The starting design is a helical minibinder of 94 residues, modelled against the bacterial large ribosomal subunit protein bL17.

Target sequence: MRHQKKGRKLNRTASHRKALFSNMAASLVINKRIITTHPKAKELQSYVERLVTYAKKNDVHGRRLIQSKIIGKLSKSVANELIHNIAPQYSSRNGGYTRVIKLDNRKNDDAIKAIIEFVALKTSDSENEDKNEGKEETKVINEKKDK

Starting design: QFKDPEEIQAGMMEVIKYLAKNYGMDEDYGELIPYVMLNAAFQLGDPEALRLMLAVISAYQAGPDEEFEELAEAYLDYGERLVEKLLAEDEDND

The predicted pose of the binder on its target:
Amino acid sequence: MRHQKKGRKLNRTASHRKALFSNMAASLVINKRIITTHPKAKELQSYVERLVTYAKKNDVHGRRLIQSKIIGKLSKSVANELIHNIAPQYSSRNGGYTRVIKLDNRKNDDAIKAIIEFVALKTSDSENEDKNEGKEETKVINEKKDK
Amino acid sequence: QFKDPEEIQAGMMEVIKYLAKNYGMDEDYGELIPYVMLNAAFQLGDPEALRLMLAVISAYQAGPDEEFEELAEAYLDYGERLVEKLLAEDEDND
């Protein structure tokens, strides 16, 4: 492998760490779940949940805050997904938008892996069943059950 | 075959672990490139990123040989270009 870096990175600087977490967050926002090491999943959890909080504001300031955290060409698409799809689904929840699920060490005792995913999120395909109507959907919003 | 980003990410994690062990790779770099490539493939619609990931994973699973090494170099070279572009845009040259 002639083009392999020598493993000496000049600066694992704030820029590289920012790029790493920006890209992990972008992947999580679009795919709704990703796998990474457990320590990174926990750190990512705080990072992404703050972005959801910014997205719930649904204003120019919140969008700018999201875009300042997600660099590159993904910035706009990630902000759009957070603001228009993800945050509205959490309008009545005040945090806890993601969960971290530890995976067993896969075979060599590498760093423990974990899944981080959005909680109780409905993807567009999950309700293909459709609710083509909506004749009575908003009325039964929460009167119901017991408790 | 590998249509699920999660499956591709898992396969790439094994490839990167092999490369780090056998050829020497900065650990931070070994985490950054796969995420950049995955996002390019699935969020930016970059068919070359997707193709390179699939090819290198398949070559690794078939038994890392000279073809695998060529594909791994192509993957890393492409990923490095994407990382450099990403960092240059962030440093913004406004």

Binder helix 1 lies against the target strand around Ile35. Helix 2 meets the target helix carrying Leu20, Asn23 and Met24 and reaches across to target Leu74, while helix 4 touches target Ser15, Lys18 and Ile71. All the complexes described here are computer models, and the outcomes drawn from them are predictions, not measurements.

Each candidate is made from the baseline, meaning the best design so far, and is compared with it. Edits always name binder residues and carry forward only when a candidate becomes the baseline.

## Candidate 1

What happens when a loop methionine shrinks to serine?

Prediction: Met25→Ser is predicted to impair binding severely. The methionine only grazes target Gln4 and Gly7, yet the serine variant has no reliable placement on the target. Such light contacts do not explain the loss; the methionine may support the binder's own shape.

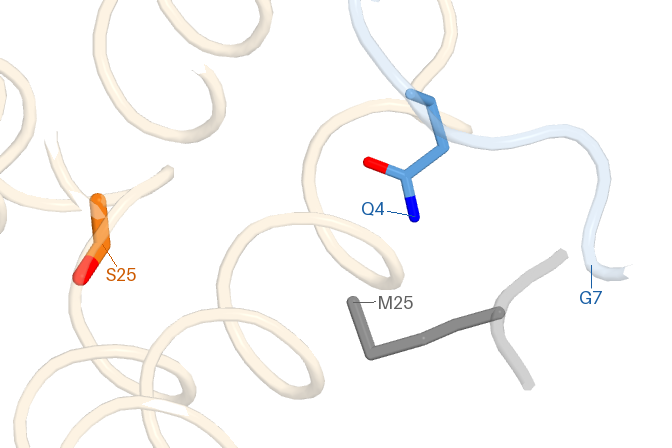
Met25→Ser on the baseline pose near target Gln4 and Gly7, with the old side chain gray, the new one orange and target residues blue. Only one of the repeated predictions is pictured each time, with dashes for its possible hydrogen bonds; some don't hold up in repeat predictions, and the text doesn't count them.

## Candidate 2

How does an acid fare in place of Leu44 on binder helix 2?

Prediction: Leu44→Glu is computed to be about neutral. Leucine rests against target Lys73 and Leu74, whereas glutamate keeps only Lys73, without forming a salt bridge. Elsewhere, binder Tyr23 picks up target Lys5. A nearby opposite charge may compensate for the lost nonpolar contact.

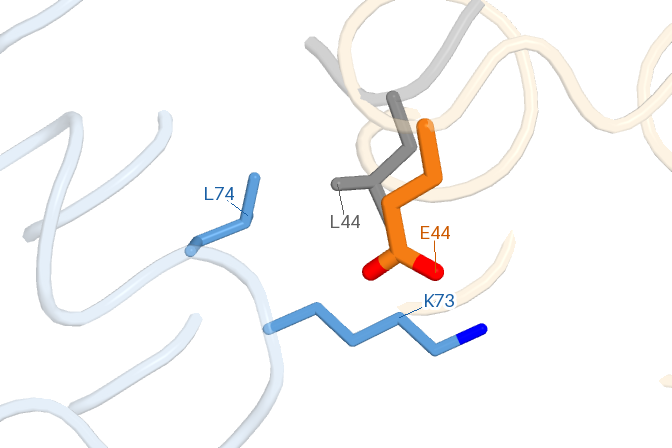
Leu44→Glu beside target Lys73 and Leu74.

## Candidate 3

What follows from pairing a loop tyrosine with an aspartate on helix 2?

Prediction: Gly24→Tyr/Gln43→Asp underperforms badly in silico. In the baseline, Gly24 brushes target Gln4, and Gln43 lies against target Ile30 and Leu74. The variant finds no convincing pose. Losing glycine could strain the loop, and a charge could be costly beside nonpolar residues, but the two effects cannot be separated.

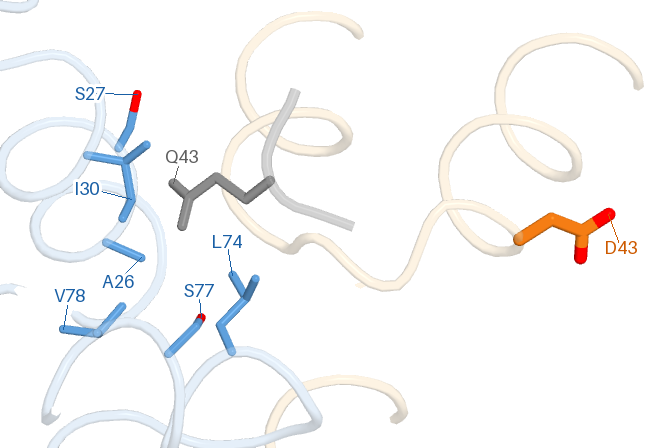
Gln43→Asp on the baseline pose, with target Ala26, Ser27, Ile30 and Leu74.

## Candidate 4

What do methionine at binder position 35 and valine at 69 do together?

Prediction: Tyr35→Met/Glu69→Val is predicted to improve binding and becomes the baseline. On helix 2, Tyr35 contacts target Leu20, Met24 and Ile34 and hydrogen-bonds to Thr36 and the Ile35 backbone. Methionine gives up those bonds and settles against target Asn23 and Met24. Binder Leu32 gains target His16, while binder Lys17 loses its salt bridge to target Asp110.

Position 69, on helix 4, scarcely reaches target Met1 with either side chain. A better fit by the flexible methionine is plausible, but neither edit is tested alone.

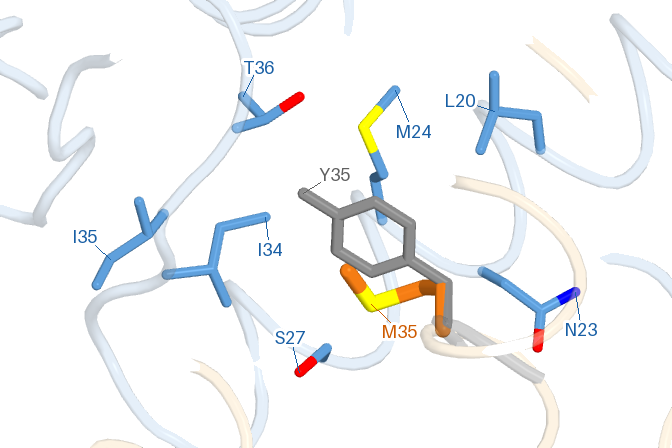
Tyr35→Met among target Leu20, Asn23, Met24, Ile34, Ile35 and Thr36.

## Candidate 5

How does the interface respond to new rings on helices 2 and 4?

Prediction: For Leu44→Trp/Glu73→His, the predicted effect is strongly negative. Leu44 sits against target Leu74, and Glu73 against target Arg2 and His3; after the edits, the binder's position is uncertain. Tryptophan may be too bulky, or the target's basic N-terminus may prefer an acidic neighbor. Either or both could be responsible.

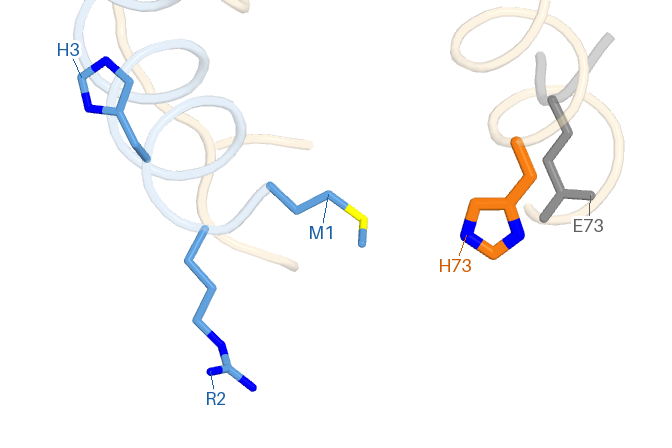
Glu73→His near target Met1, Arg2 and His3.

## Candidate 6

What if binder positions 44 and 47 both become glutamate?

Prediction: Leu44→Glu/Pro47→Glu is computed to be highly unfavorable. Residue 44 trades target Leu74 for Lys73, and binder Leu87 loses target His16. Position 47, in helix 3, has no consistent target partner before or after. Because Leu44→Glu alone is neutral in candidate 2, a structural role for the proline is plausible, although that comparison uses a different baseline.

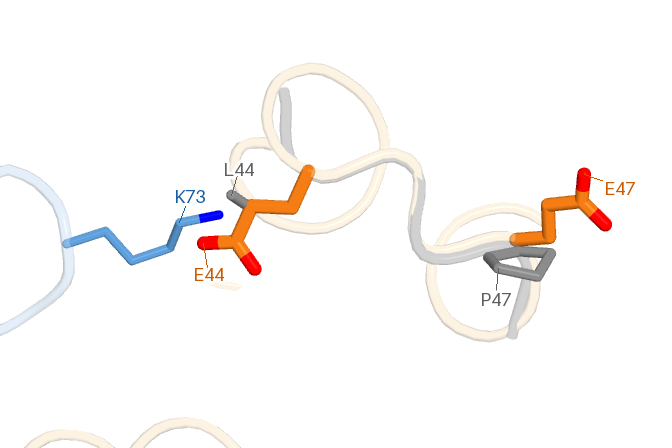
Leu44→Glu/Pro47→Glu with target Lys73, the old binder overlaid on the new pose.

## Candidate 7

What comes of exchanging Gln9 on binder helix 1 for a nonpolar residue of similar length?

Prediction: Gln9→Met is predicted to impair binding sharply. Glutamine rests on target Ile35 and hydrogen-bonds to its backbone, whereas the variant yields no dependable pose. Methionine has the reach but lacks the amide, suggesting that the hydrogen bond helps locate helix 1 on the strand.

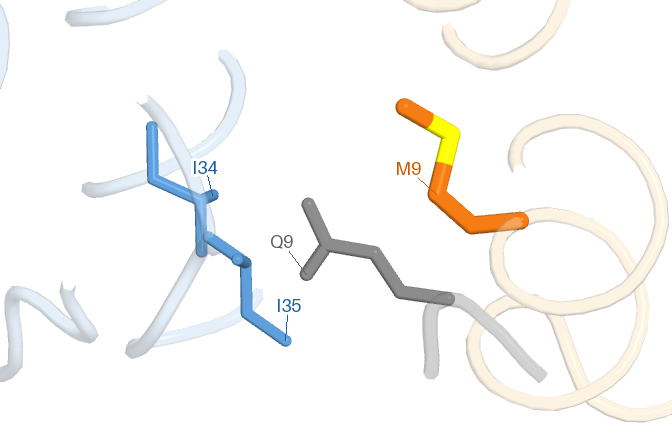
Gln9→Met beside target Ile34 and Ile35.

## Candidate 8

What happens when one interface leucine turns aromatic and another polar?

Prediction: Leu32→Phe/Leu87→Gln underperforms by a wide margin in silico. Leu32, on helix 2, nestles among target His16, Ala19 and Leu20, and Leu87, on helix 4, covers target Ser15 and His16. No trustworthy arrangement emerges for the variant. Crowding by the ring and loss of nonpolar packing are both possible causes.

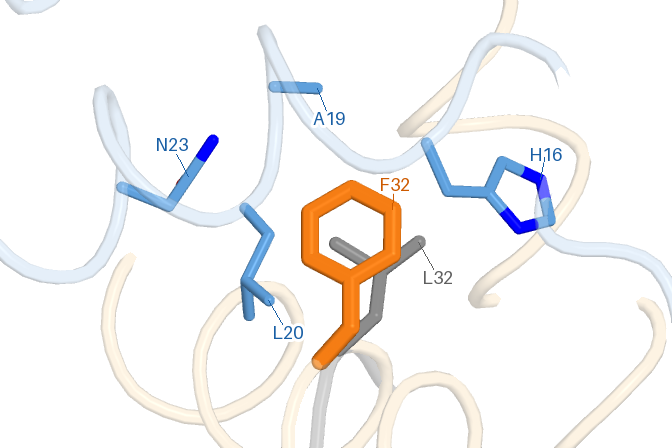
Leu32→Phe among target His16, Ala19, Leu20 and Asn23.

## Candidate 9

How does leucine, a good helix former, serve at binder position 9?

Prediction: Gln9→Leu has a large negative predicted effect. Leucine cannot reproduce glutamine's hydrogen bond to the backbone of target Ile35, and the modelled binder has no settled position. As with methionine, nonpolar surface seems a poor substitute for that bond.

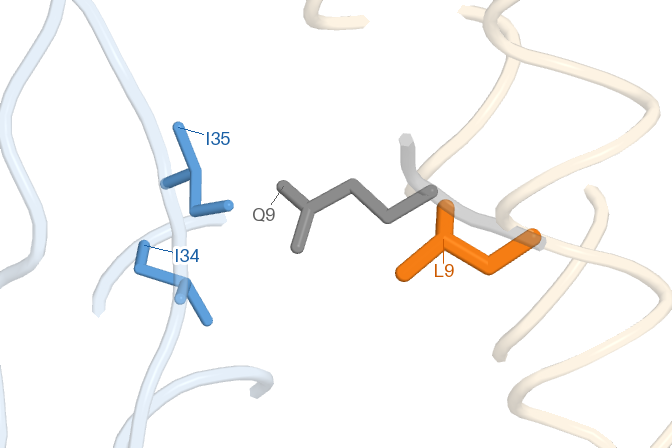
Gln9→Leu next to target Ile34 and Ile35.

## Candidate 10

What about the smaller, branched valine at the same site?

Prediction: Gln9→Val is computed to be very unfavorable. The glutamine's hold on target Ile35 again gives way to an uncertain pose. Three nonpolar side chains of different shapes fare alike, so the missing amide is the simplest shared explanation.

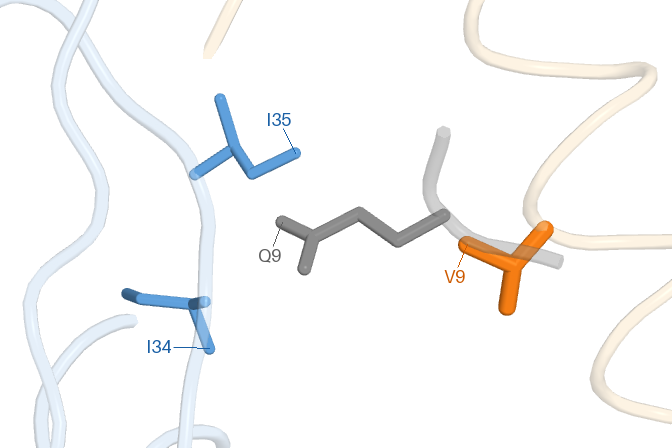
Gln9→Val with target Ile34 and Ile35.

## Candidate 11

What is the effect of trimming binder Gln43 to a methyl side chain?

Prediction: Gln43→Ala outperforms the baseline in silico and is carried forward. Alanine keeps glutamine's contacts with target Ile30 and Leu74. Elsewhere, binder Glu6 gains target Ile35, binder Met13 gains target Thr36, and binder Tyr29 moves from target Leu10 to His16. A small, helix-favoring residue may seat more easily on this nonpolar patch than a polar one. That would also fit candidate 3, though its aspartate comes with a second edit.

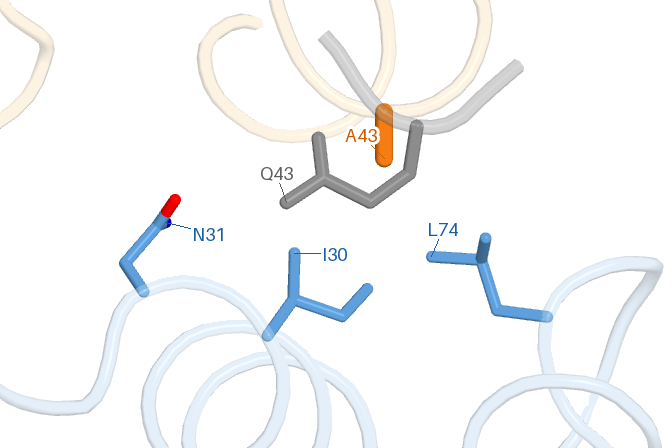
Gln43→Ala near target Ile30, Asn31 and Leu74.

## Candidate 12

How does a large aromatic residue fare at position 86 on binder helix 4?

Prediction: Leu86→Trp leaves predicted binding essentially unchanged. Leucine touches target Ile71, and tryptophan extends to Gly72 and Leu74 as well. Binder Asp26 gains a backbone hydrogen bond with target Arg8 and, along with binder Tyr29, meets target Lys9. However, the contacts gained in candidate 11 disappear, so the gains and losses may cancel.

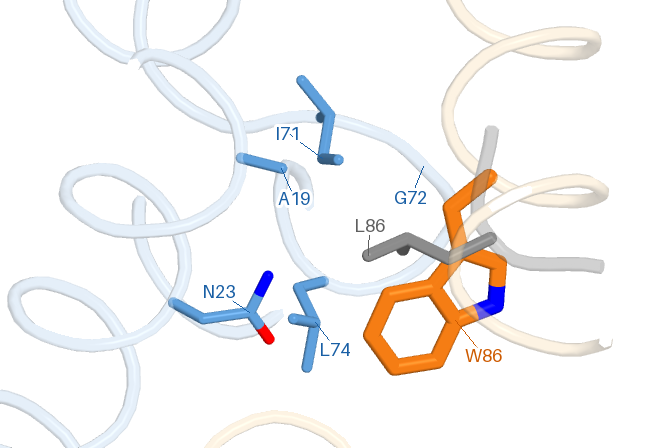
Leu86→Trp beside target Ile71, Gly72 and Leu74.

## Candidate 13

What happens when binder Met35 gives way to a polar residue of similar size?

Prediction: Met35→Gln is predicted to impair binding. Both side chains lie against target Asn23 and Met24, but binder Asn39 loses its hydrogen bond to target Ser27, and binder Tyr29 loses target His16. This single edit suggests that methionine's nonpolar end suits the site better than an amide, which is costly to remove from water.

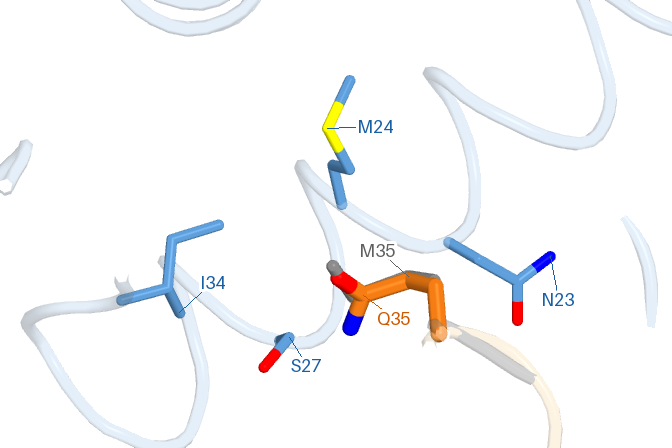
Met35→Gln among target Asn23, Met24, Ser27 and Ile34.

## Candidate 14

What results from replacing Glu6 on binder helix 1 with leucine?

Prediction: Glu6→Leu is computed to be favorable and joins the baseline. Glutamate forms a salt bridge with target Arg33 and touches Ile35; leucine lies across Arg33, Ile34 and Ile35. An exposed salt bridge often contributes little because water competes for both charges, so covering the strand's nonpolar surface is probably worth more here.

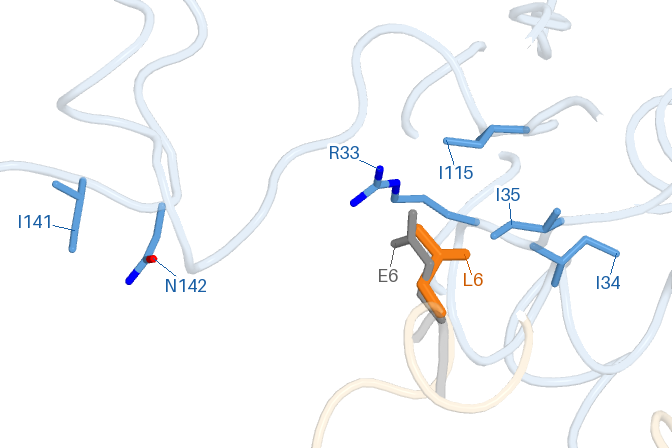
Glu6→Leu with target Arg33, Ile34, Ile35 and Ile115.

## Candidate 15

How does helix 4 respond when one acid is shortened and another added?

Prediction: Glu84→Asp/Leu87→Glu performs about level with the baseline in silico. Residue 84 keeps its salt bridge to target Arg12. Residue 87 exchanges packing against target Ser15 for a hydrogen bond to it and also pairs with Arg12. Binder Glu80 gains a bridge to target Arg8, but binder Glu27 and Asp28 lose theirs to target Lys40 and Arg17, respectively. Charge pairing appears to be redistributed with little net benefit.

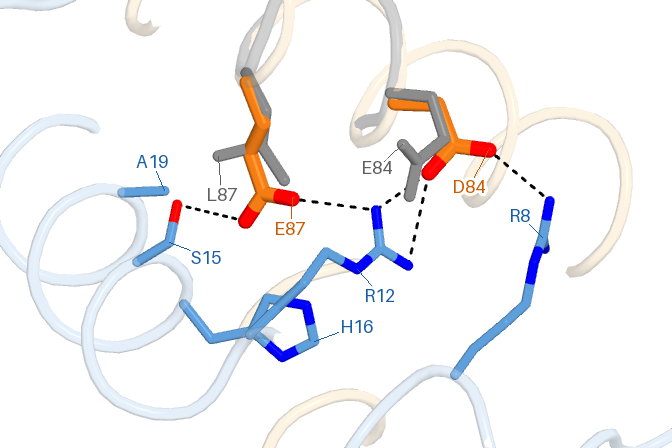
Glu84→Asp/Leu87→Glu near target Arg8, Arg12, Ser15 and His16.

## Candidate 16

What does reversing the charge at position 17 on binder helix 1 do?

Prediction: The predicted effect of Lys17→Glu is negligible. In the current baseline, lysine pairs with target Asp110; glutamate pairs with target Lys113 instead. Binder Leu87 regains target His16, while binder Asp28 loses target Arg17 and Leu20. With partners of both signs within reach, the site seems to accept either charge.

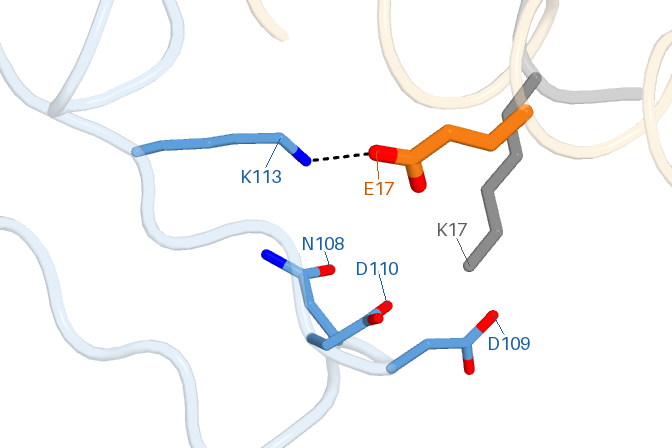
Lys17→Glu beside target Asp110 and Lys113.

## Candidate 17

How does histidine compare with leucine at position 38 on binder helix 2?

Prediction: Leu38→His makes little computed difference. Leucine just skims target Ser27, and histidine is similarly marginal against Ser27 and Asn31. Some contacts elsewhere lapse, including binder Pro5 with target Asn31 and the bridge from binder Glu27 to target Lys40, without evident cost. The position appears peripheral.

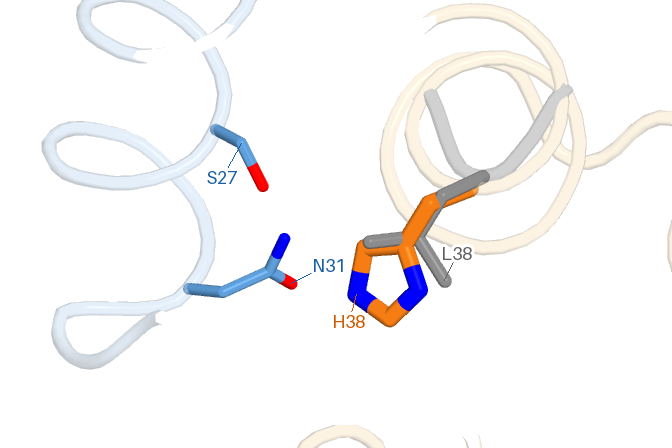
Leu38→His near target Ser27 and Asn31.

## Candidate 18

What happens with a long, positively charged side chain at binder position 32?

Prediction: Leu32→Arg is predicted to impair binding greatly. Of leucine's target partners, His16, Ala19 and Leu20, arginine retains only Leu20, and the binder shifts. Binder Asp26 and Tyr29 now meet target Arg12, but the bridges from binder Glu27 and Asp28 to target Lys40 and Arg17 break. Arginine probably fits poorly on this compact patch in basic surroundings. A size limit would also agree with the phenylalanine in candidate 8, although that edit is paired.

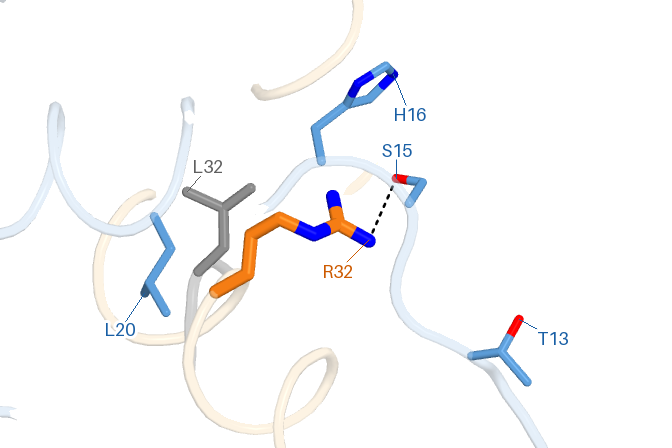
Leu32→Arg with target Thr13, Ser15, His16 and Leu20, the old binder overlaid on the new pose.

## The resulting design

The best design overall is candidate 14, which carries Glu6→Leu/Tyr35→Met/Gln43→Ala/Glu69→Val. It far outperforms the starting design in silico, and its interface is modelled with confidence.

Final sequence: QFKDPLEIQAGMMEVIKYLAKNYGMDEDYGELIPMVMLNAAFALGDPEALRLMLAVISAYQAGPDEEFVELAEAYLDYGERLVEKLLAEDEDND

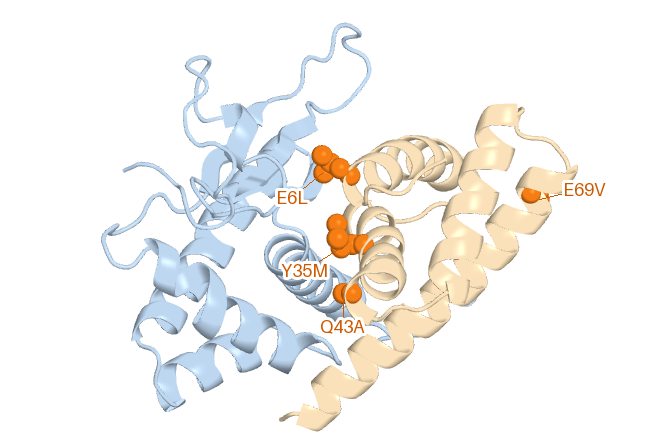
The whole final complex, with the target pale blue, the binder pale orange and side chains that differ from the start as orange spheres.

## What this target wants

Along the target strand from Arg33 to Ile35, the predictions favor nonpolar packing beside a specific polar anchor: leucine at binder position 6, and glutamine at 9 to bond with the Ile35 backbone. On binder helix 2, they favor leucine at 32 against target His16, Ala19 and Leu20, methionine at 35 against target Asn23 and Met24, and a small alanine at 43 beside target Leu74.

The final model also has binder Met13 on the strand and binder Asn39 hydrogen-bonded to target Asn23 and Ser27. Binder acids at 27, 28, 31, 84 and 90 complement the target's basic Arg12, Arg17, Lys18 and Lys40. None of these binder positions is edited alone, so their importance is less certain.

The predictions argue against nonpolar replacements for binder Gln9, arginine at 32, glutamine at 35 and serine at 25, and suggest caution with Gly24 and Pro47, which may shape the binder itself. Positions 17, 38 and 86 tolerate the edits tried, but added bulk or new salt bridges bring no predicted gain where other contacts are lost in exchange.